# Nanobody substitutions against a Eubacteriales ubiquitin-like domain-containing protein

The target is a ubiquitin-like domain-containing protein from Eubacteriales.

Target sequence: MKKIIITIVKKSRDESEEIRCDIEVPTEVRTDTLTKDIVQTLEGYCKKPMKADGGTGLYLCRREKALEPEKTFAENEVRNGDIILITEN

Starting nanobody, numbered sequentially along the chain: QVQLVESGGGLVQPGGSLRLSCVDSRSLLSYFNTNWYRQAPGKERELVAALARGGGTRYADSVKGRFTISRDNAKNTVYLQMRDLKPEDTAVYYCNLNWGYVSLIGPWGQGTQVTVSS

Structure prediction before any mutation:
Amino acid sequence: MKKIIITIVKKSRDESEEIRCDIEVPTEVRTDTLTKDIVQTLEGYCKKPMKADGGTGLYLCRREKALEPEKTFAENEVRNGDIILITEN
Amino acid sequence: QVQLVESGGGLVQPGGSLRLSCVDSRSLLSYFNTNWYRQAPGKERELVAALARGGGTRYADSVKGRFTISRDNAKNTVYLQMRDLKPEDTAVYYCNLNWGYVSLIGPWGQGTQVTVSS
């Protein structure tokens, strides 16, 4: 299974804090599945609770586009070295 | 931003012992699966030992009986105890954390060098 390294970024609502970390993920898994695993990873990585379901999306900075949750990272054209922002509704 | 730090490597004679440490000042290591990998020059990185968040352990066949992975929750540290070291164990050793399909990677992989030679 092909894997890539990306940078995940989450900013606090008041923008006083920013979480950045590099993660390795498979490109052939659906984005909605990866999003759940990414949220769980960040919850363990930082001290702040994360919303674990439903309202969380991913935004690909290079393409200025939200990722489609039913597509894989490969189908969303995510590349090694991309920066992905976590978004909440 | 804090990343995983591997330490405890060095130069030892065959038959010797080393204990590697994996720490992260940010992450609670007991929350993740923790894995030790090694990479020798010209070779692909290989899994050496894994400690599941629930406590189960797994080892590569080449190191079974000689290496032990463990965690000290009070120190938030995962260890790889290596005994009866052989020249074939010479490599840079890396730890990582994972949850599901996601592996947590620091900004750059430094690892800790283990060299076994007479």

All structures and binding changes here are computed predictions, not experimental observations.

Trial 1. V102L makes predicted binding weaker. In the starting design, which is the first baseline, V102 in CDR3 packs between the target's strand residues I23 and V25 and its helix residues D37, I38 and T41. The leucine variant has no reliable modelled placement. Both side chains are hydrophobic, so the likely difficulty is shape: leucine reaches farther into a space that valine already fits.

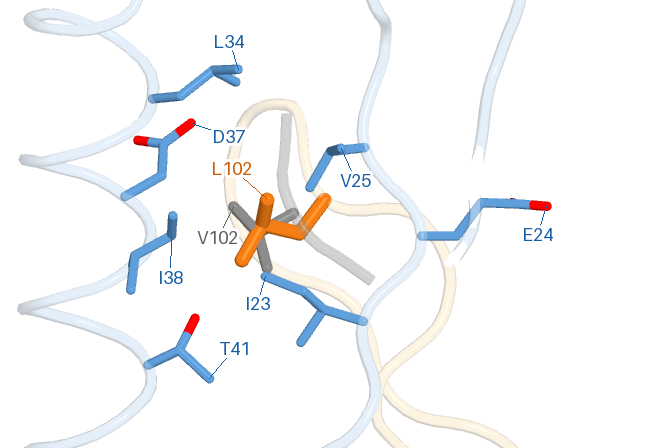
V102L beside target I23, V25, D37, I38 and T41, with the old side chain gray, the new one orange and the target's residues blue. Only one of the repeated predictions is pictured each time, with dashes for its possible hydrogen bonds; the text goes by what most predictions agree on, which may be fewer bonds.

Trial 2. R26P is a predicted improvement and becomes the baseline. R26 in CDR1 lies against the target's Y45 and hydrogen-bonds to its backbone, whereas proline only grazes the target's K47. These contacts do not explain the gain. It may help to remove a long, positively charged side chain from the vicinity of that lysine.

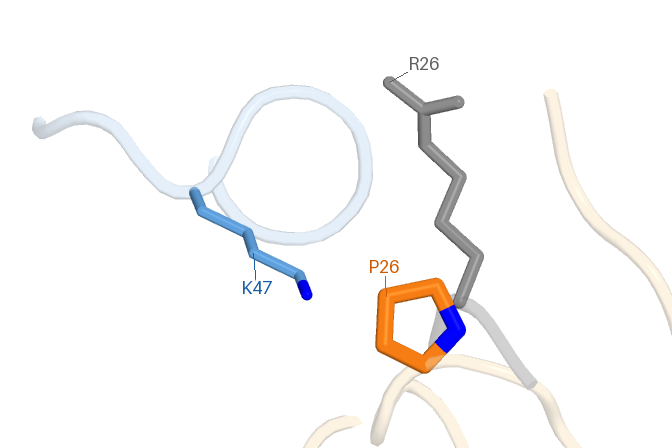
R26P near target K47, with the old binder superimposed on the new pose.

Trial 3. With G100R in place, the binder is predicted to bind much worse. G100 in CDR3 makes slight contact with the target's D37, and although arginine could in principle pair with that aspartate, the complex cannot be modelled with confidence. The loop may need glycine's small size or its backbone freedom here.

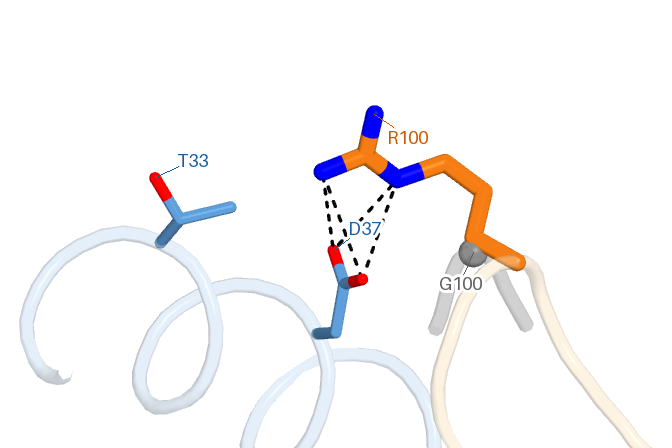
G100R with target T33 and D37.

Trial 4. L104E makes predicted binding far weaker. L104 in CDR3 rests on T41 and Y45 of the target helix, and the glutamate variant settles into no dependable pose. This stretch of the loop runs along a target strand carrying D22 and E24, so repulsion between acidic side chains is a plausible cause.

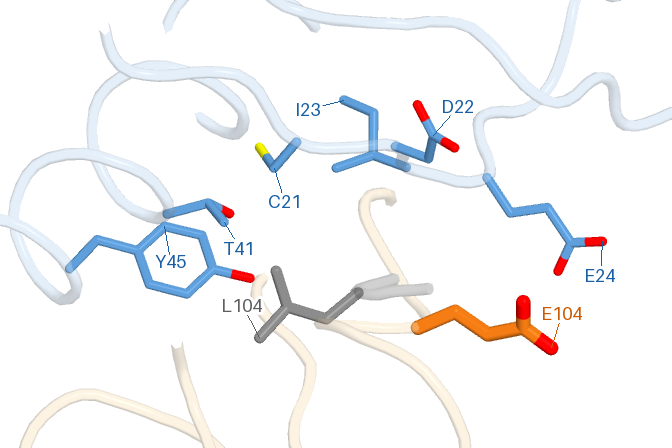
L104E among target D22, E24, T41 and Y45.

Trial 5. G100N is a predicted regression from the baseline. Asparagine packs against the target's D37 and hydrogen-bonds to it, where glycine hardly made contact, and the binder's L28 gains packing on the target's K47. The added contacts do not account for the loss. As with arginine, the inference is that fitting a side chain into this part of CDR3 costs more than it returns.

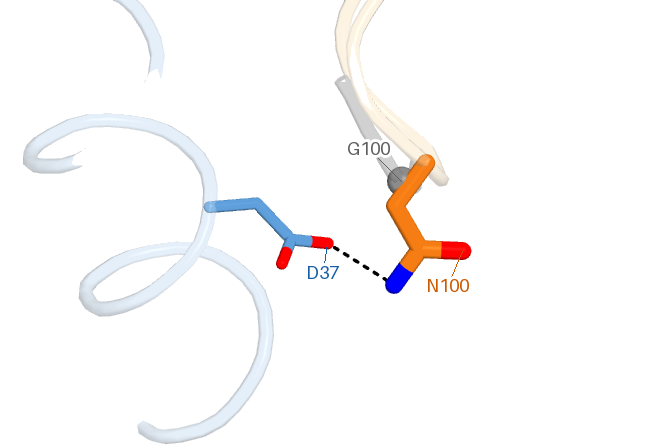
G100N next to target D37.

Trial 6. With L28A in place, the binder is expected to bind about as well as before, and the baseline keeps leucine. L28 in CDR1 only brushes the target's G44, Y45 and K47. Alanine still brushes G44 and K47, while the binder's Y31 gains packing on the target's Q40. The leucine side chain appears to contribute little in this pose.

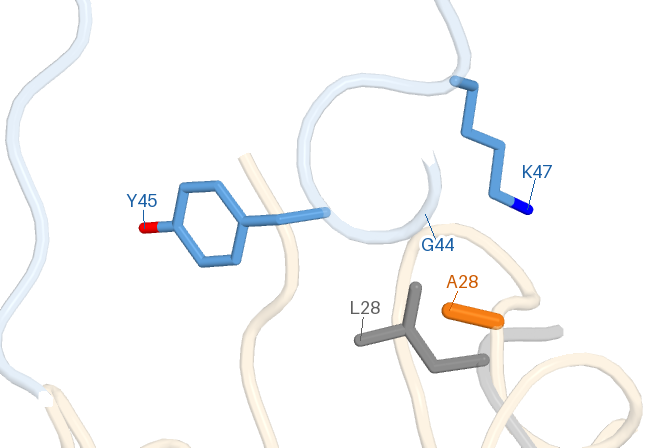
L28A near target G44, Y45 and K47.

Trial 7. F32L makes predicted binding much weaker. F32 in CDR1 lies on the target helix at T41 and G44, whereas leucine keeps just a faint contact with T41. Because glycine has no side chain, G44 leaves a flat patch of helix that an aromatic ring can cover. Leucine is also hydrophobic, but probably lacks the reach and the flat face to do so.

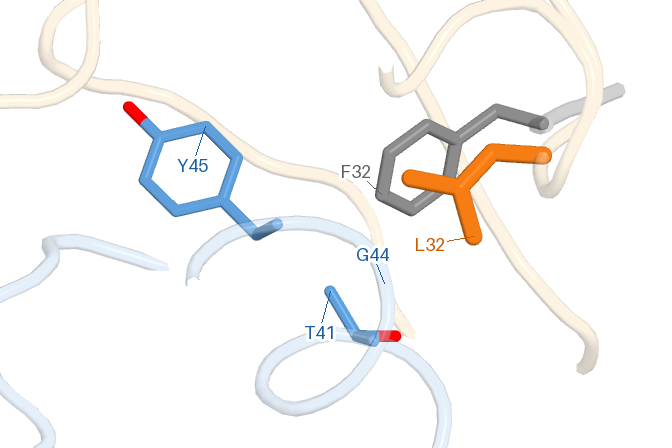
F32L against target T41, G44 and Y45.

Trial 8. W99H is a step down from the baseline in predicted binding. W99 in CDR3 spans D37 and Q40, a turn apart on the target helix. Histidine retains the packing on Q40 but loses D37. The smaller, more polar ring seems unable to cover as much of the helix as tryptophan does.

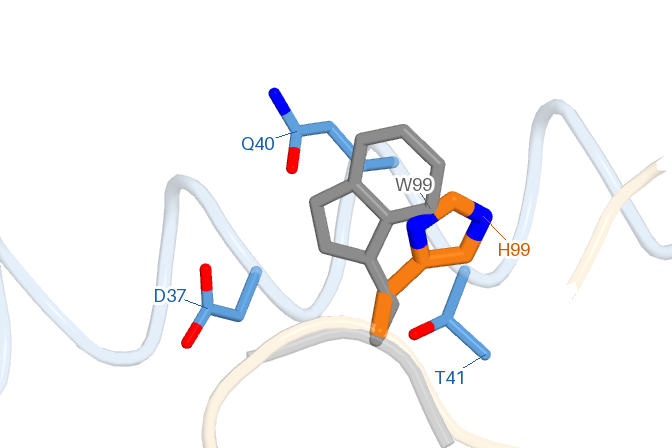
W99H with target D37, Q40 and T41.

Trial 9. With S103Q in place, modelled binding is about the same, and serine stays. This CDR3 position pairs with the target's E24 through a backbone-to-backbone hydrogen bond both before and after the substitution. Such a bond does not involve the side chain, which probably explains why a longer neutral one is tolerated without adding anything.

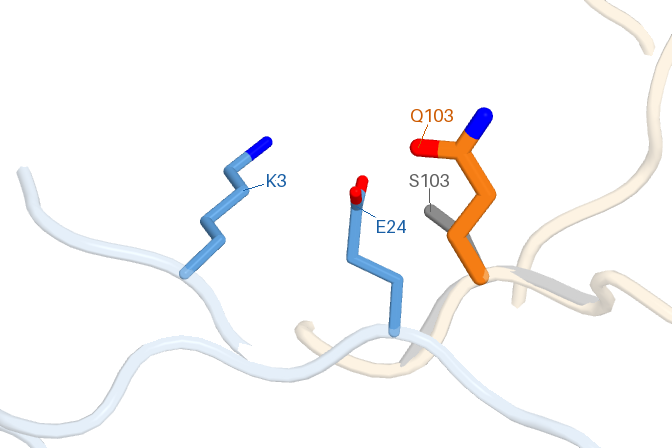
S103Q beside target K3 and E24.

Trial 10. Y31I makes predicted binding weaker. Y31 in CDR1 hydrogen-bonds to the side chain and backbone of the target's Q40 and packs on E43 and G44. Isoleucine packs on G44 and K47 instead, and the binder's W99 loses its packing on the target's D37. With no hydroxyl, isoleucine cannot replace the bonds to Q40, and the disturbance to W99 may add to the cost.

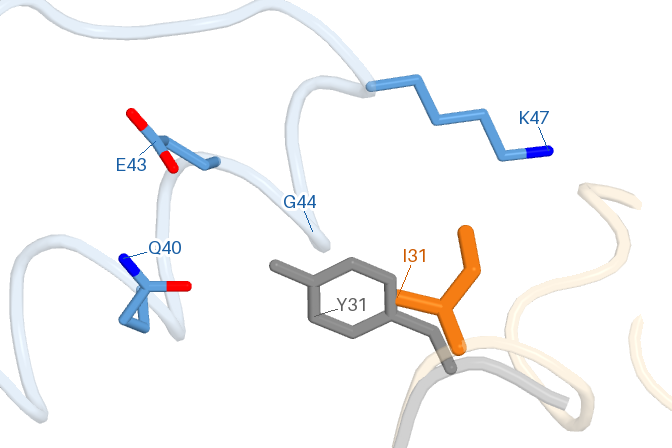
Y31I with target Q40, E43, G44 and K47.

Trial 11. L104Q is a predicted improvement and joins R26P in the baseline. Leucine faces the target's T41 and Y45, but glutamine moves to the target strand, packing on E24 and pairing with its backbone. The binder's S103 gains packing on the target's K3 and a hydrogen bond to the E24 backbone, and the binder's Q1 backbone bonds to Y45. In exchange, V102 loses the target's V25 and T41, and I105 loses its backbone bond to D22. CDR3 appears to shift its register along the strand. Glutamine is nearly the same shape as the glutamate of trial 4, which suggests that charge was the problem there.

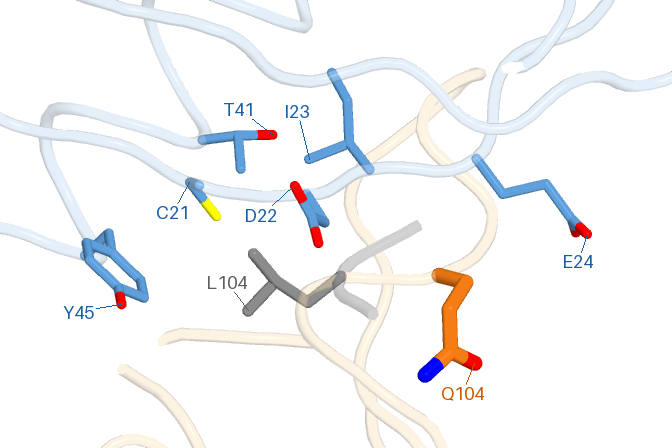
L104Q among target D22, E24, T41 and Y45.

Trial 12. With P26L in place, the binder is predicted to bind better, and leucine is carried forward. In the baseline, the backbone of P26 hydrogen-bonds to the target's K47. Leucine keeps that bond and adds packing on the target's Y45, plausibly recovering the contact arginine had without its charge. The binder's Q1 also trades its bond to Y45 for packing on the target's D22 and hydrogen bonds to that residue's side chain and backbone, which may contribute.

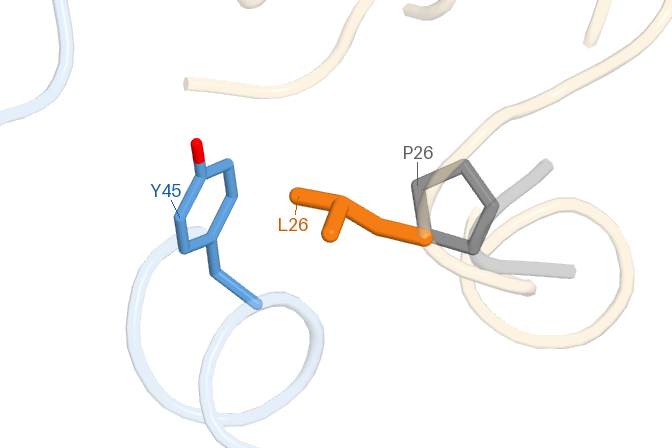
P26L beside target Y45.

Trial 13. I105V makes no appreciable difference to predicted binding, so isoleucine remains. I105 in CDR3 now packs on the target's T41 and Y45, the site that L104 used to occupy, and valine makes the same contacts. Either beta-branched hydrophobic side chain seems sufficient, with little gained from isoleucine's extra carbon.

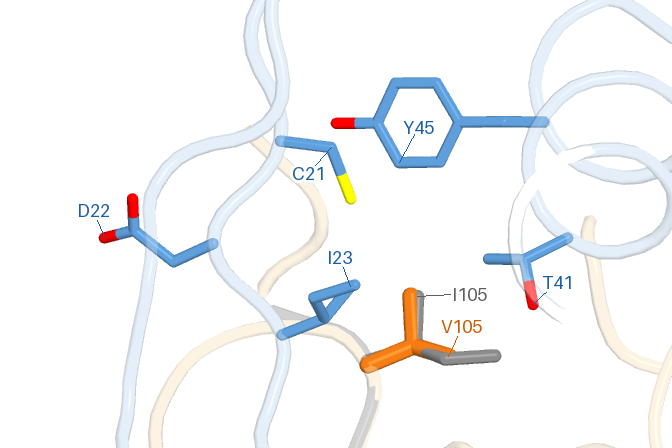
I105V against target T41 and Y45.

Trial 14. F32I is a large predicted regression from the baseline. The ring's packing on the target's T41 and G44 disappears, and isoleucine makes no lasting contact with the target. The binder's Q1 also loses its packing and hydrogen bonds at the target's D22. Together with F32L, this suggests that hydrophobicity alone is not enough, and that the ring helps seat other parts of the binder.

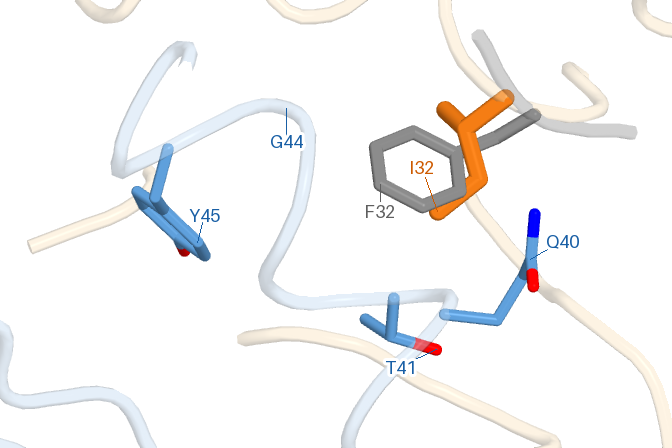
F32I with target Q40, T41, G44 and Y45.

Trial 15. With G106F in place, the binder is expected to bind worse. G106 in CDR3 pairs with the backbone of the target's D22. Phenylalanine preserves that pairing and adds packing on the target's I5, D22, I23 and E24, but the binder's Q1 loses its hold on D22. The ring may crowd out the N terminus, and its new packing apparently does not compensate.

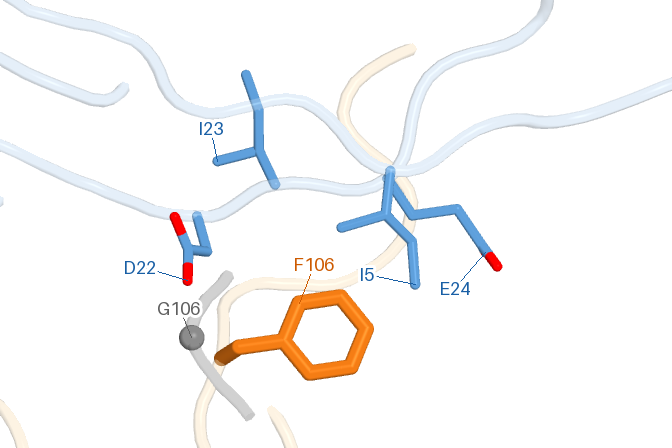
G106F near target I5, D22, I23 and E24.

Trial 16. V102L, this time on the baseline carrying L26 and Q104, again makes predicted binding weaker. Leucine keeps valine's packing on the target's I23, D37 and I38 and reaches V25 as well, while the backbone of the binder's S27 gains a bond to the target's K47. However, the binder's V2 and I105 both come off the target's Y45, and F32 comes off G44. The larger side chain probably props the binder away from the end of the helix.

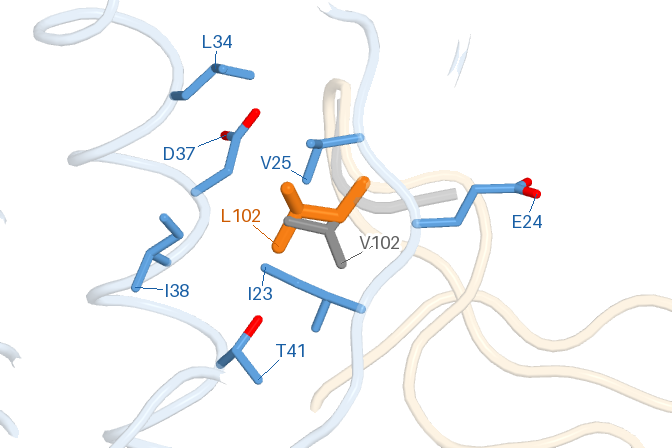
V102L among target I23, V25, D37 and I38.

Trial 17. F32Q falls far below the baseline in predicted binding. Replacing the ring that covers the target's T41 and G44 with a flexible polar side chain leaves no trustworthy pose to inspect. Leucine, isoleucine and glutamine all carry a heavy predicted cost here, which points to a need for phenylalanine's broad, flat surface.

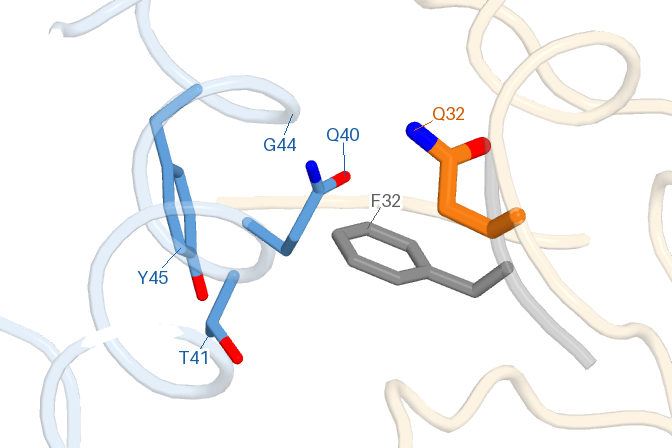
F32Q with target Q40, T41, G44 and Y45.

Trial 18. With G100E in place, the binder is predicted to bind much worse. Glycine only skims the target's D37. Glutamate makes a backbone hydrogen bond to it, but also brings a negative charge close to the aspartate. Other CDR3 contacts are lost: V102 with the target's I38, S103 with K3 and I105 with Y45. Since positive and neutral side chains also do poorly here, repulsion probably compounds a more basic problem of loop fit.

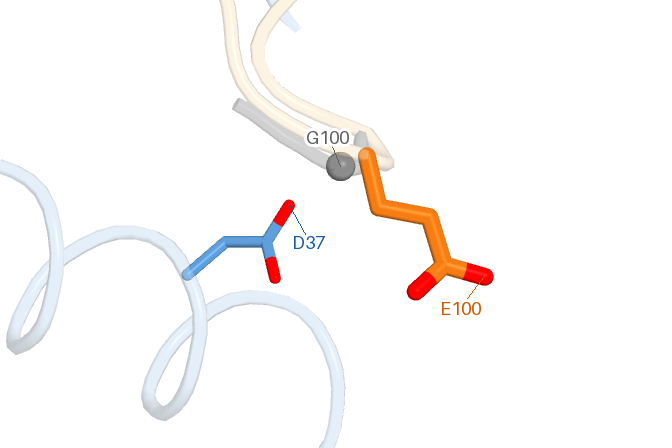
G100E next to target D37.

The best design overall is the baseline from trial 12, which differs from the start by R26L/L104Q. It is predicted to bind far better than the starting nanobody, and its interface is modelled with confidence.

Final sequence: QVQLVESGGGLVQPGGSLRLSCVDSLSLLSYFNTNWYRQAPGKERELVAALARGGGTRYADSVKGRFTISRDNAKNTVYLQMRDLKPEDTAVYYCNLNWGYVSQIGPWGQGTQVTVSS

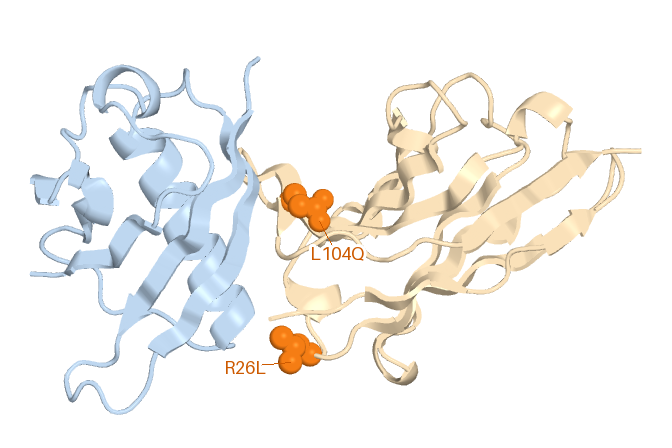
The whole final complex, with the target pale blue, the binder pale orange and the side chains changed by R26L/L104Q as orange spheres.

Against this target, the predictions favor a binder that covers the helix from T33 to Y45 while pairing with the strand from D22 to E24. On the helix, they favor aromatic side chains: binder F32 over target T41 and G44, W99 at Q40, and Y31 near G44. Binder Y101 also packs on target P26, V29, T33 and D37, though it is never varied. Between helix and strand, binder position 102 prefers compact valine to leucine. Target Y45 suits nonpolar partners, namely leucine at binder position 26 and isoleucine or valine at 105.

Along the strand, the predictions favor backbone pairing through binder positions 103, 104 and 106, with neutral glutamine at 104 and glycine at 106, which leaves Q1 in contact with target D22. Positions 28 and 103 tolerate the substitutions tried, at least before the CDR3 shift. The changes to avoid are replacing G100, shrinking the aromatic residues, adding bulk at 102 or 106, and placing acidic side chains near the target's D22, E24 or D37. Extra contacts at one position do not ensure better predicted binding, especially when they displace others.